# Nanobody mutations at the interface with an Alistipes AhpC/TSA family protein

The starting design is a nanobody that sits against a helix and neighbouring loops of an AhpC/TSA family protein from Alistipes. All structures and binding outcomes here are computed, and none is measured.

Target sequence: MKKVLLIWLLAAGFASAGATAQNIALGERVPELKIQTWLDNRQPEPAPTTYIEFFHSTNPACKTSLERLKEITGKSGTKLRVIVVTKEDPAKIAPLLRPYLSERISVGLNAEKSFTAFGVSYLPFGVLTDAKNRTLWMGNSLQINEKLIEQSTR

Starting design: QVQLVESGGGLVQAGGSLRLSCAASGFTDPILDIYWYRQAPGKEREWVAAILIIINLIRYADSVKGRFTISRDNAKNTVYLQMNSLKPEDTAVYYCNVLTRSRSGTYDQYWGQGTQVTVSA

In silico complex, binder last:
């Protein structure tokens, strides 16, 4: 927790940019996702850490972020899972997101309530959690990388 | 050899009904999604209706909700689009589209040649 607080403090631009995402705080449990429908019935496998990625197809940076997350999970020896959540119509989004499905990446459909509960105000946005769903890191997903994940999970 | 053949298009007066069929044959990979799209002259192709088979979810574009019904007959490998209360704005070429996944994990899309629907005032 101390290193997570330092990352939060050192990322002062985070606090400034993330003021509208204040429904969650470092070290605290995130809101329950309450996903009832998973793309292709592929529910997330248990993992020691989870990255929750908020996605919208109209933002090109969201696609860039997914490519990076796919690469991280594909190259990493870490036990990281990624949960991508979307509020767009499943019929529109399923073909776009299906190529990212893997043992480590799942897609939660109809997740508008999760966007609201997390206070999501910009994209791409993500939250890194431990196995007890406590917030280890949050912010612009283009800034996440293997080193940051490792530092946040010590 | 994979084929998608649409049928059932035609000319109909506003307020009328048509039932489109899409017969699928030759598929060896599992079909994941089934779509109906339409394209009016000079416009981009737009989504109309979908079945996401694995999760058994049916969705419609807002412009057709309540008027169109997508369904399938698994025994005949055929998908239907029942179109009721047709409007001149529904005039378009209607396309059947399916998405499959190979054993190697590759996703493939297949399109029919389309069937013309014309709704006169």
């Amino acid at each position: 927790m101390k290193k997570v607080l330092l990352i939060w403090l050192l990322a002062a631009g985070f606090a400034s940019a993330g003021a509208t995402a204040q429904n969650i705080a470092l070290g605290e449990r995130v809101p329950e996702l309450k996903i009832q429908t998973w793309l292709d019935n592929r529910q997330p496998e248990p993992a020691p850490t989870t990255y929750i990625e908020f996605f919208h197809s109209t933002n090109p940076a969201c696609k860039t972020s997914l490519e990076r997350l796919k690469e991280i999970t594909g190259k990493s020896g870490t036990k990281l899972r990624v949960i991508v959540v979307t509020k767009e119509d499943p019929a529109k989004i399923a073909p776009l997101l299906r190529p990212y499905l893997s043992e480590r990446i799942s897609v939660g459909l109809n997740a508008e309530k999760s966007f609201t509960a997390f206070g999501v105000s910009y994209l791409p946005f993500g939250v890194l959690t431990d196995a007890k769903n406590r917030t280890l890191w949050m912010g612009n997903s283009l800034q996440i990388n293997e080193k940051l994940i490792e530092q946040s999970t010590r | 050899q994979v084929q998608l053949v649409e049928s059932g298009g035609g000319l109909v007066q506003a307020g009328g009904s048509l039932r489109l069929s899409c017969a699928a044959s030759g598929f060896t990979d599992p079909i994941l999604d089934i779509y109906w799209y339409r394209q009016a002259p000079g416009k981009e192709r737009e989504w109309v209706a979908a079945i996401l088979i694995i999760i058994n979810l049916i969705r419609y574009a807002d412009s057709v909700k309540g008027r169109f019904t997508i369904s399938r007959d698994n025994a005949k490998n055929t998908v239907y689009l029942q179109m009721n209360s047709l409007k001149p704005e529904d005039t378009a070429v209607y396309y059947c589209n399916v998405l499959t996944r190979s054993r190697s994990g590759t996703y493939d899309q297949y399109w029919g040649q389309g069937t013309q629907v014309t709704v006169s005032a």

Numbering is sequential along each chain and follows no antibody scheme. Binder residues W47, L52, L57 and R59 cover the start of the target helix, from D89 to A94, while binder I54 and I55 rest on the target loop at D40 and N41. Further along the helix, binder Y35 meets target P95. Binder L32, D33, L99 and Y107 gather around target R98, with D33 forming a salt bridge.

## Along the helix from target P90 to P99

L to M at position 57: a better predicted binder. This CDR2 residue lies against target P90 both before and after, so the contacts do not explain the gain. The flexible, unbranched methionine may fit the proline ring more closely. The mutant becomes the working design.

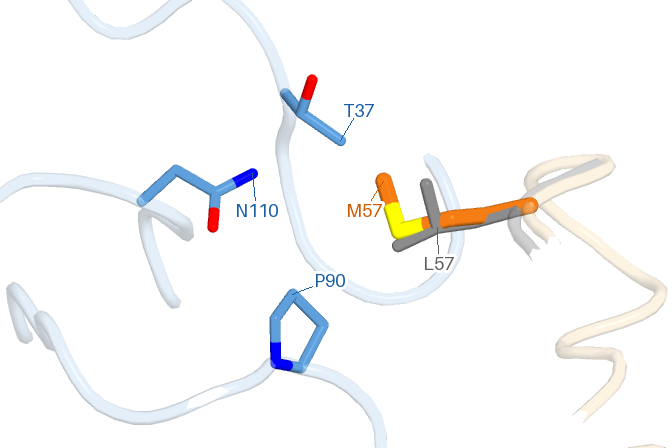
L to M at position 57, with the old side chain in gray, the new one in orange, and target T37, P90 and N110 in blue. Here and below, any dashes link polar atoms that lie close in one sampled model; the description keeps to bonds found in a majority of the models.

L to Q at position 99 improves predicted affinity for the target. In the working design, this CDR3 leucine only grazes target R98, whereas glutamine rests against the arginine and hydrogen bonds to it. The amide oxygen offers an acceptor that leucine lacks, which probably accounts for the gain. The mutation is kept.

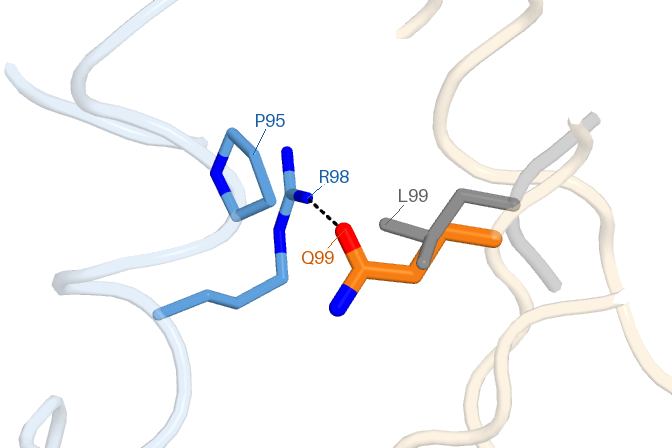
L to Q at position 99, beside target P95 and R98.

Three changes are made to the binder: P to K at position 30, D to S at position 33 and Y to F at position 107. The predicted outcome for binding is an improvement. In CDR1, position 30 has no lasting contact with the target in either form, and position 33 trades its salt bridge with target R98 for a hydrogen bond.

In CDR3, F107 retains the tyrosine's contacts with target R98 and P99 and adds P95, a proline-rich surface that suits a nonpolar ring. Binder W47 also regains contact with target K92, and binder R101 gains a hydrogen bond to the backbone of target R98. No single mutation can be credited, and all three are carried forward.

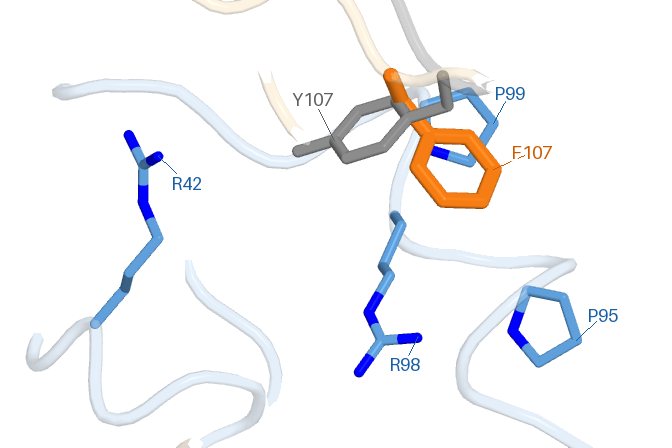
Y to F at position 107, with target R42, P95, R98 and P99.

## CDR1 opposite target A91 and R98

Y to R at position 35: a far worse binder in the prediction. In the working design, the tyrosine lies against target A91 and hydrogen bonds to its backbone. The mutant cannot be placed reliably on the target and is dropped. A flexible, charged side chain is probably a poor substitute for a ring on this largely nonpolar patch.

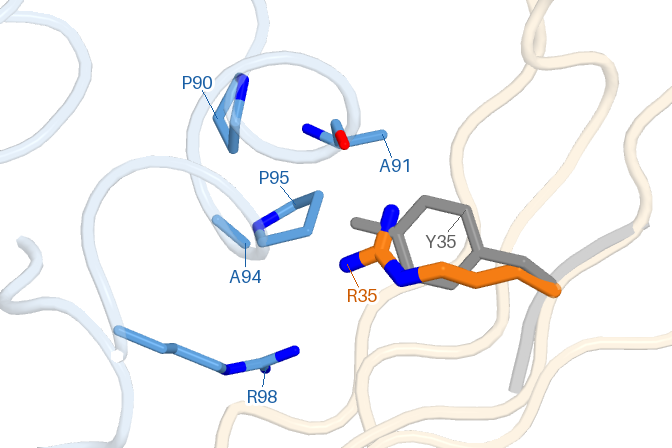
Y to R at position 35, overlaid on the earlier pose near target A91, A94, P95 and R98.

Y to K at position 35 greatly weakens predicted affinity. No dependable pose emerges, and the tyrosine stays. Lysine, like arginine, replaces the ring that meets target A91 and would bring positive charge near target R98. Either effect could contribute.

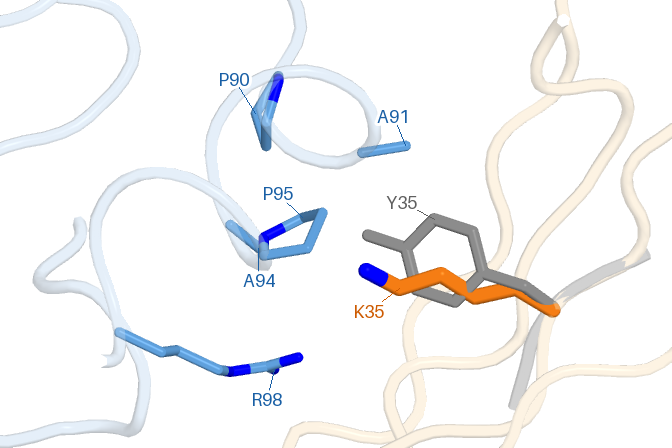
Y to K at position 35, overlaid on the earlier pose near target A91, A94, P95 and R98.

The next mutant combines S to Y at position 33, I to N at position 54 and R to P at position 59. The computed outcome is a steep decline in binding. The original residues supply, respectively, a hydrogen bond to target R98, contact with target D40 and N41, and a salt bridge to target D89. Tyrosine adds bulk, asparagine removes nonpolar surface, and proline cannot form the salt bridge. The mutant's placement is uncertain, these effects cannot be separated, and none of the mutations is kept.

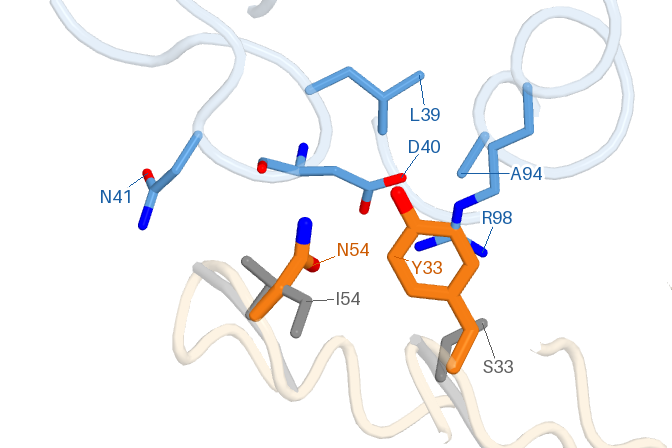
S to Y at position 33 and I to N at position 54, overlaid on the earlier pose with target D40, N41, A94 and R98.

S to F at position 33: a much poorer predicted binder. Phenylalanine cannot make serine's hydrogen bond to target R98, and its ring may crowd the site. With no reliable pose, that remains an inference. Serine is retained.

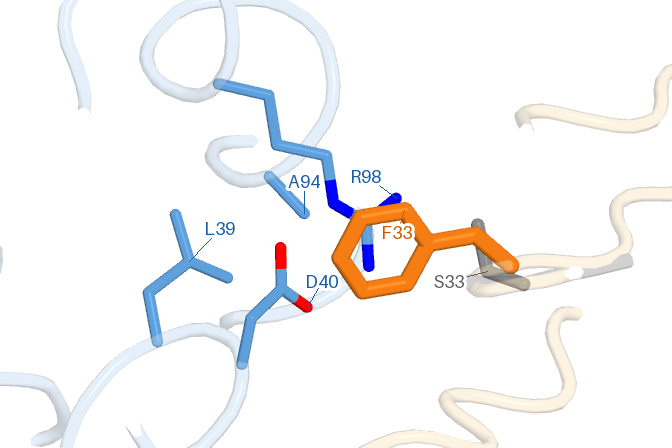
S to F at position 33, overlaid on the earlier pose with target L39, D40, A94 and R98.

S to N at position 33 sharply lowers expected affinity. This mutant also lacks a settled pose and is discarded. Asparagine could in principle hydrogen bond to target R98, and it is about the size of the aspartate in earlier designs. The site may therefore be tight, tolerating more bulk than serine only when a negative charge pairs with the arginine.

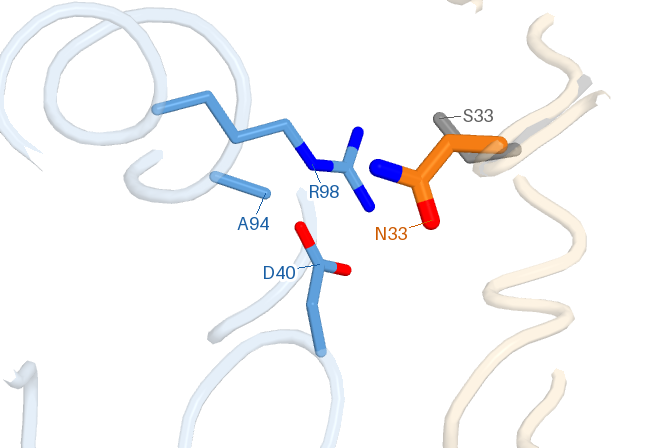
S to N at position 33, overlaid on the earlier pose with target D40, A94 and R98.

## The CDRs around target A94 and R98

The binder is changed from L to I at position 32. The modelled outcome is essentially no change in binding. This CDR1 leucine touches target D40 and R98, while isoleucine keeps only R98. Binder Q99 loses contact with target P95, and binder R101 gives up its hydrogen bond to the backbone of target R98 and sits near that residue's like charge. These shifts appear to cost little, but the working design keeps leucine.

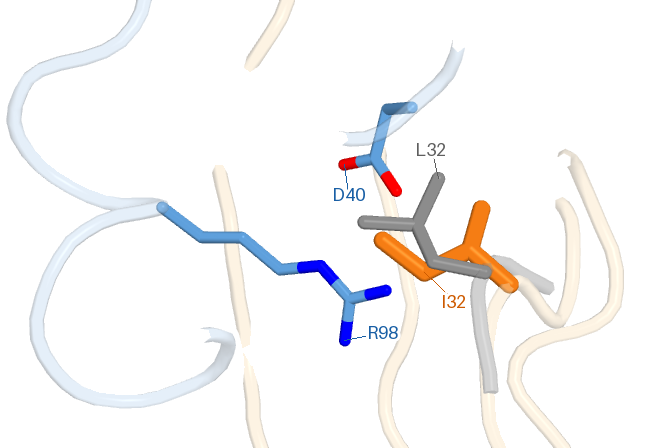
L to I at position 32, beside target D40 and R98.

L to F at position 52: no appreciable change in predicted binding. The larger CDR2 side chain keeps target P90 and A91 and reaches A94. Nearby, binder I54 loses its packing and backbone hydrogen bond with target N41, and binder I55 trades target T37 for N41. Gains and losses may cancel, and the mutation is not adopted.

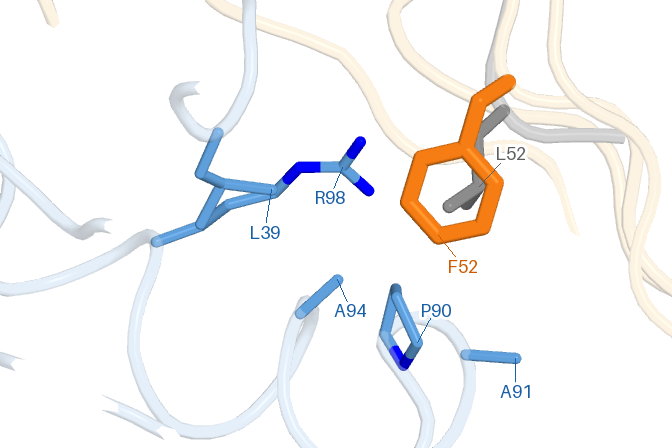
L to F at position 52, with target P90, A91 and A94.

S to Q at position 33 strongly reduces computed affinity. The nanobody takes a different pose, in which glutamine contacts target W137 and hydrogen bonds to it and to the backbone of target M138. The serine's bond to target R98 is gone, consistent with a longer neutral side chain fitting the original site poorly. Serine stays.

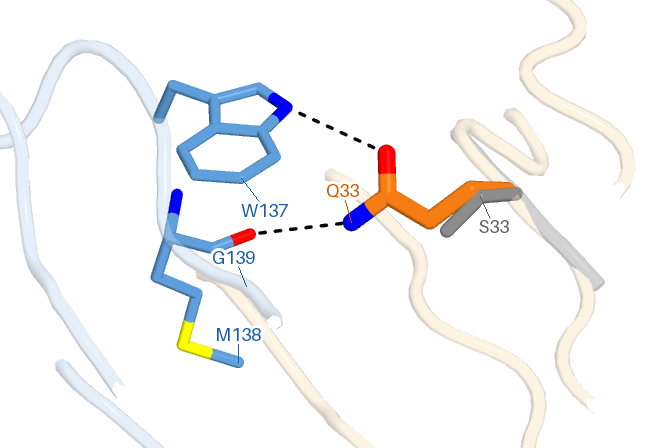
S to Q at position 33, with the earlier binder overlaid on the new pose beside target W137, M138 and G139.

Three mutations are made together: Y to I at position 35, Q to I at position 99 and F to Y at position 107. The predicted outcome is a large decline in binding. Isoleucine side chains cannot reproduce the hydrogen bonds from binder Y35 to target A91 or from binder Q99 to target R98. Tyrosine at 107 is accommodated in earlier designs, which casts suspicion on the isoleucines without isolating either. The mutant has no trustworthy pose and is set aside.

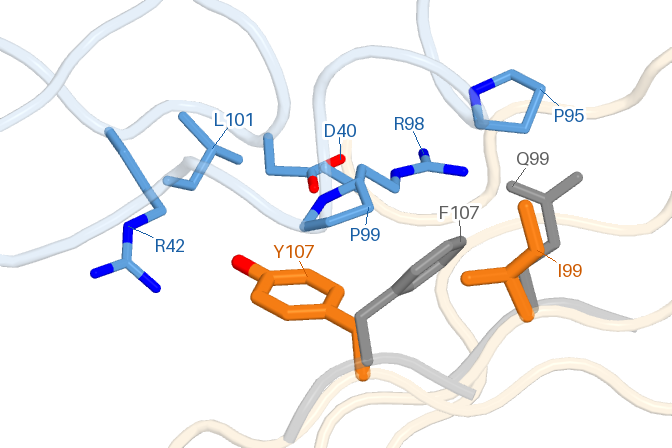
F to Y at position 107 and Q to I at position 99, overlaid on the earlier pose with target P95, R98 and P99.

## CDR2 at the target loop bearing D40 and N41

I to P at position 54: about the same predicted binding. Isoleucine touches target D40 and N41 and makes a backbone hydrogen bond to N41. Proline, which lacks a backbone NH, keeps only the D40 contact. Binder I55 picks up target N41 and may compensate. The working design is unchanged.

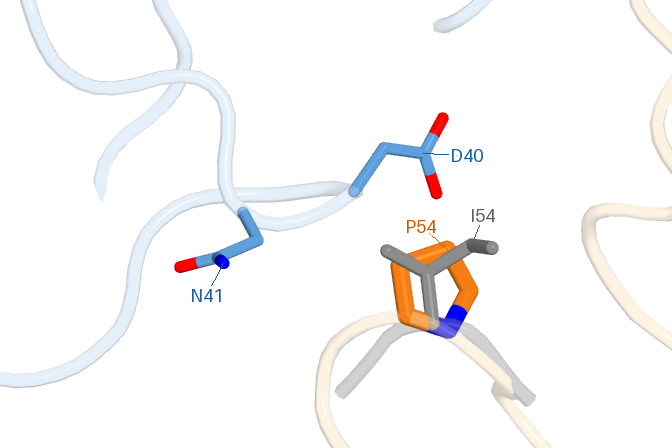
I to P at position 54, beside target D40 and N41.

I to V at position 54 leaves expected affinity roughly as it is. Valine preserves both loop contacts and the backbone hydrogen bond to target N41, suggesting that isoleucine's extra carbon adds little. The mutation is not taken up.

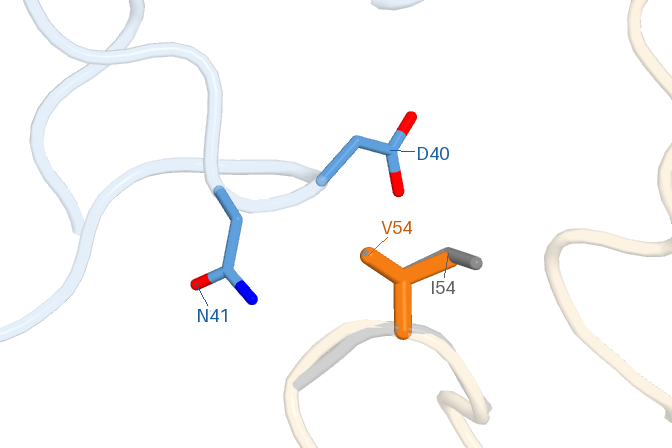
I to V at position 54, beside target D40 and N41.

The binder is changed from I to D at position 54. Computed binding stays about level. Aspartate touches target D40 despite their like charges and loses its interactions with target N41, which binder I55 again contacts. Such tolerance suggests a partly exposed position where the side chain matters little. Isoleucine is retained.

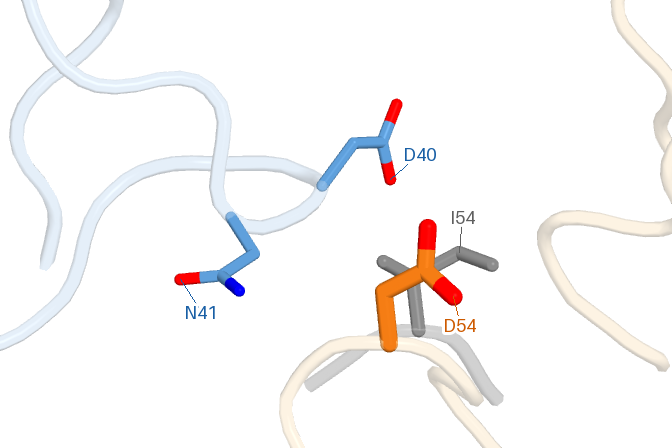
I to D at position 54, beside target D40 and N41.

## The whole interface

The best design carries P to K at position 30, D to S at position 33, L to M at position 57, L to Q at position 99 and Y to F at position 107. It is predicted to bind far better than the starting design, and its interface is modelled with confidence.

Final design: QVQLVESGGGLVQAGGSLRLSCAASGFTDKILSIYWYRQAPGKEREWVAAILIIINMIRYADSVKGRFTISRDNAKNTVYLQMNSLKPEDTAVYYCNVQTRSRSGTFDQYWGQGTQVTVSA

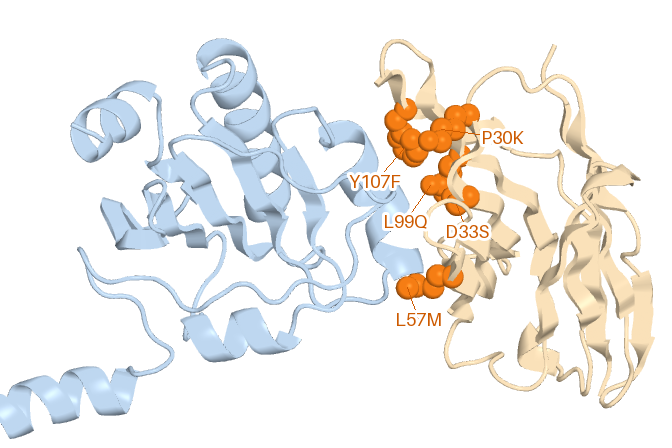
The final complex, with the target in pale blue, the binder in pale orange and the side chains that differ from the start as orange spheres.

The predictions favor a binder that offers hydrogen bonds to target R98, through a small serine at 33 and glutamine at 99, and covers the helix's prolines and A91 with nonpolar or aromatic side chains. Binder Y35, W47, L52, M57 and F107 provide that cover. Y35 also hydrogen bonds to the target backbone, and binder R59 pairs with target D89, although R59 is never varied alone.

Binder positions 32 and 52 accept the nonpolar replacements tried, and position 54 accepts quite different side chains, all without predicted gain. The predictions weigh most clearly against aromatic or amide side chains at 33 and against a positive charge in place of the tyrosine at 35.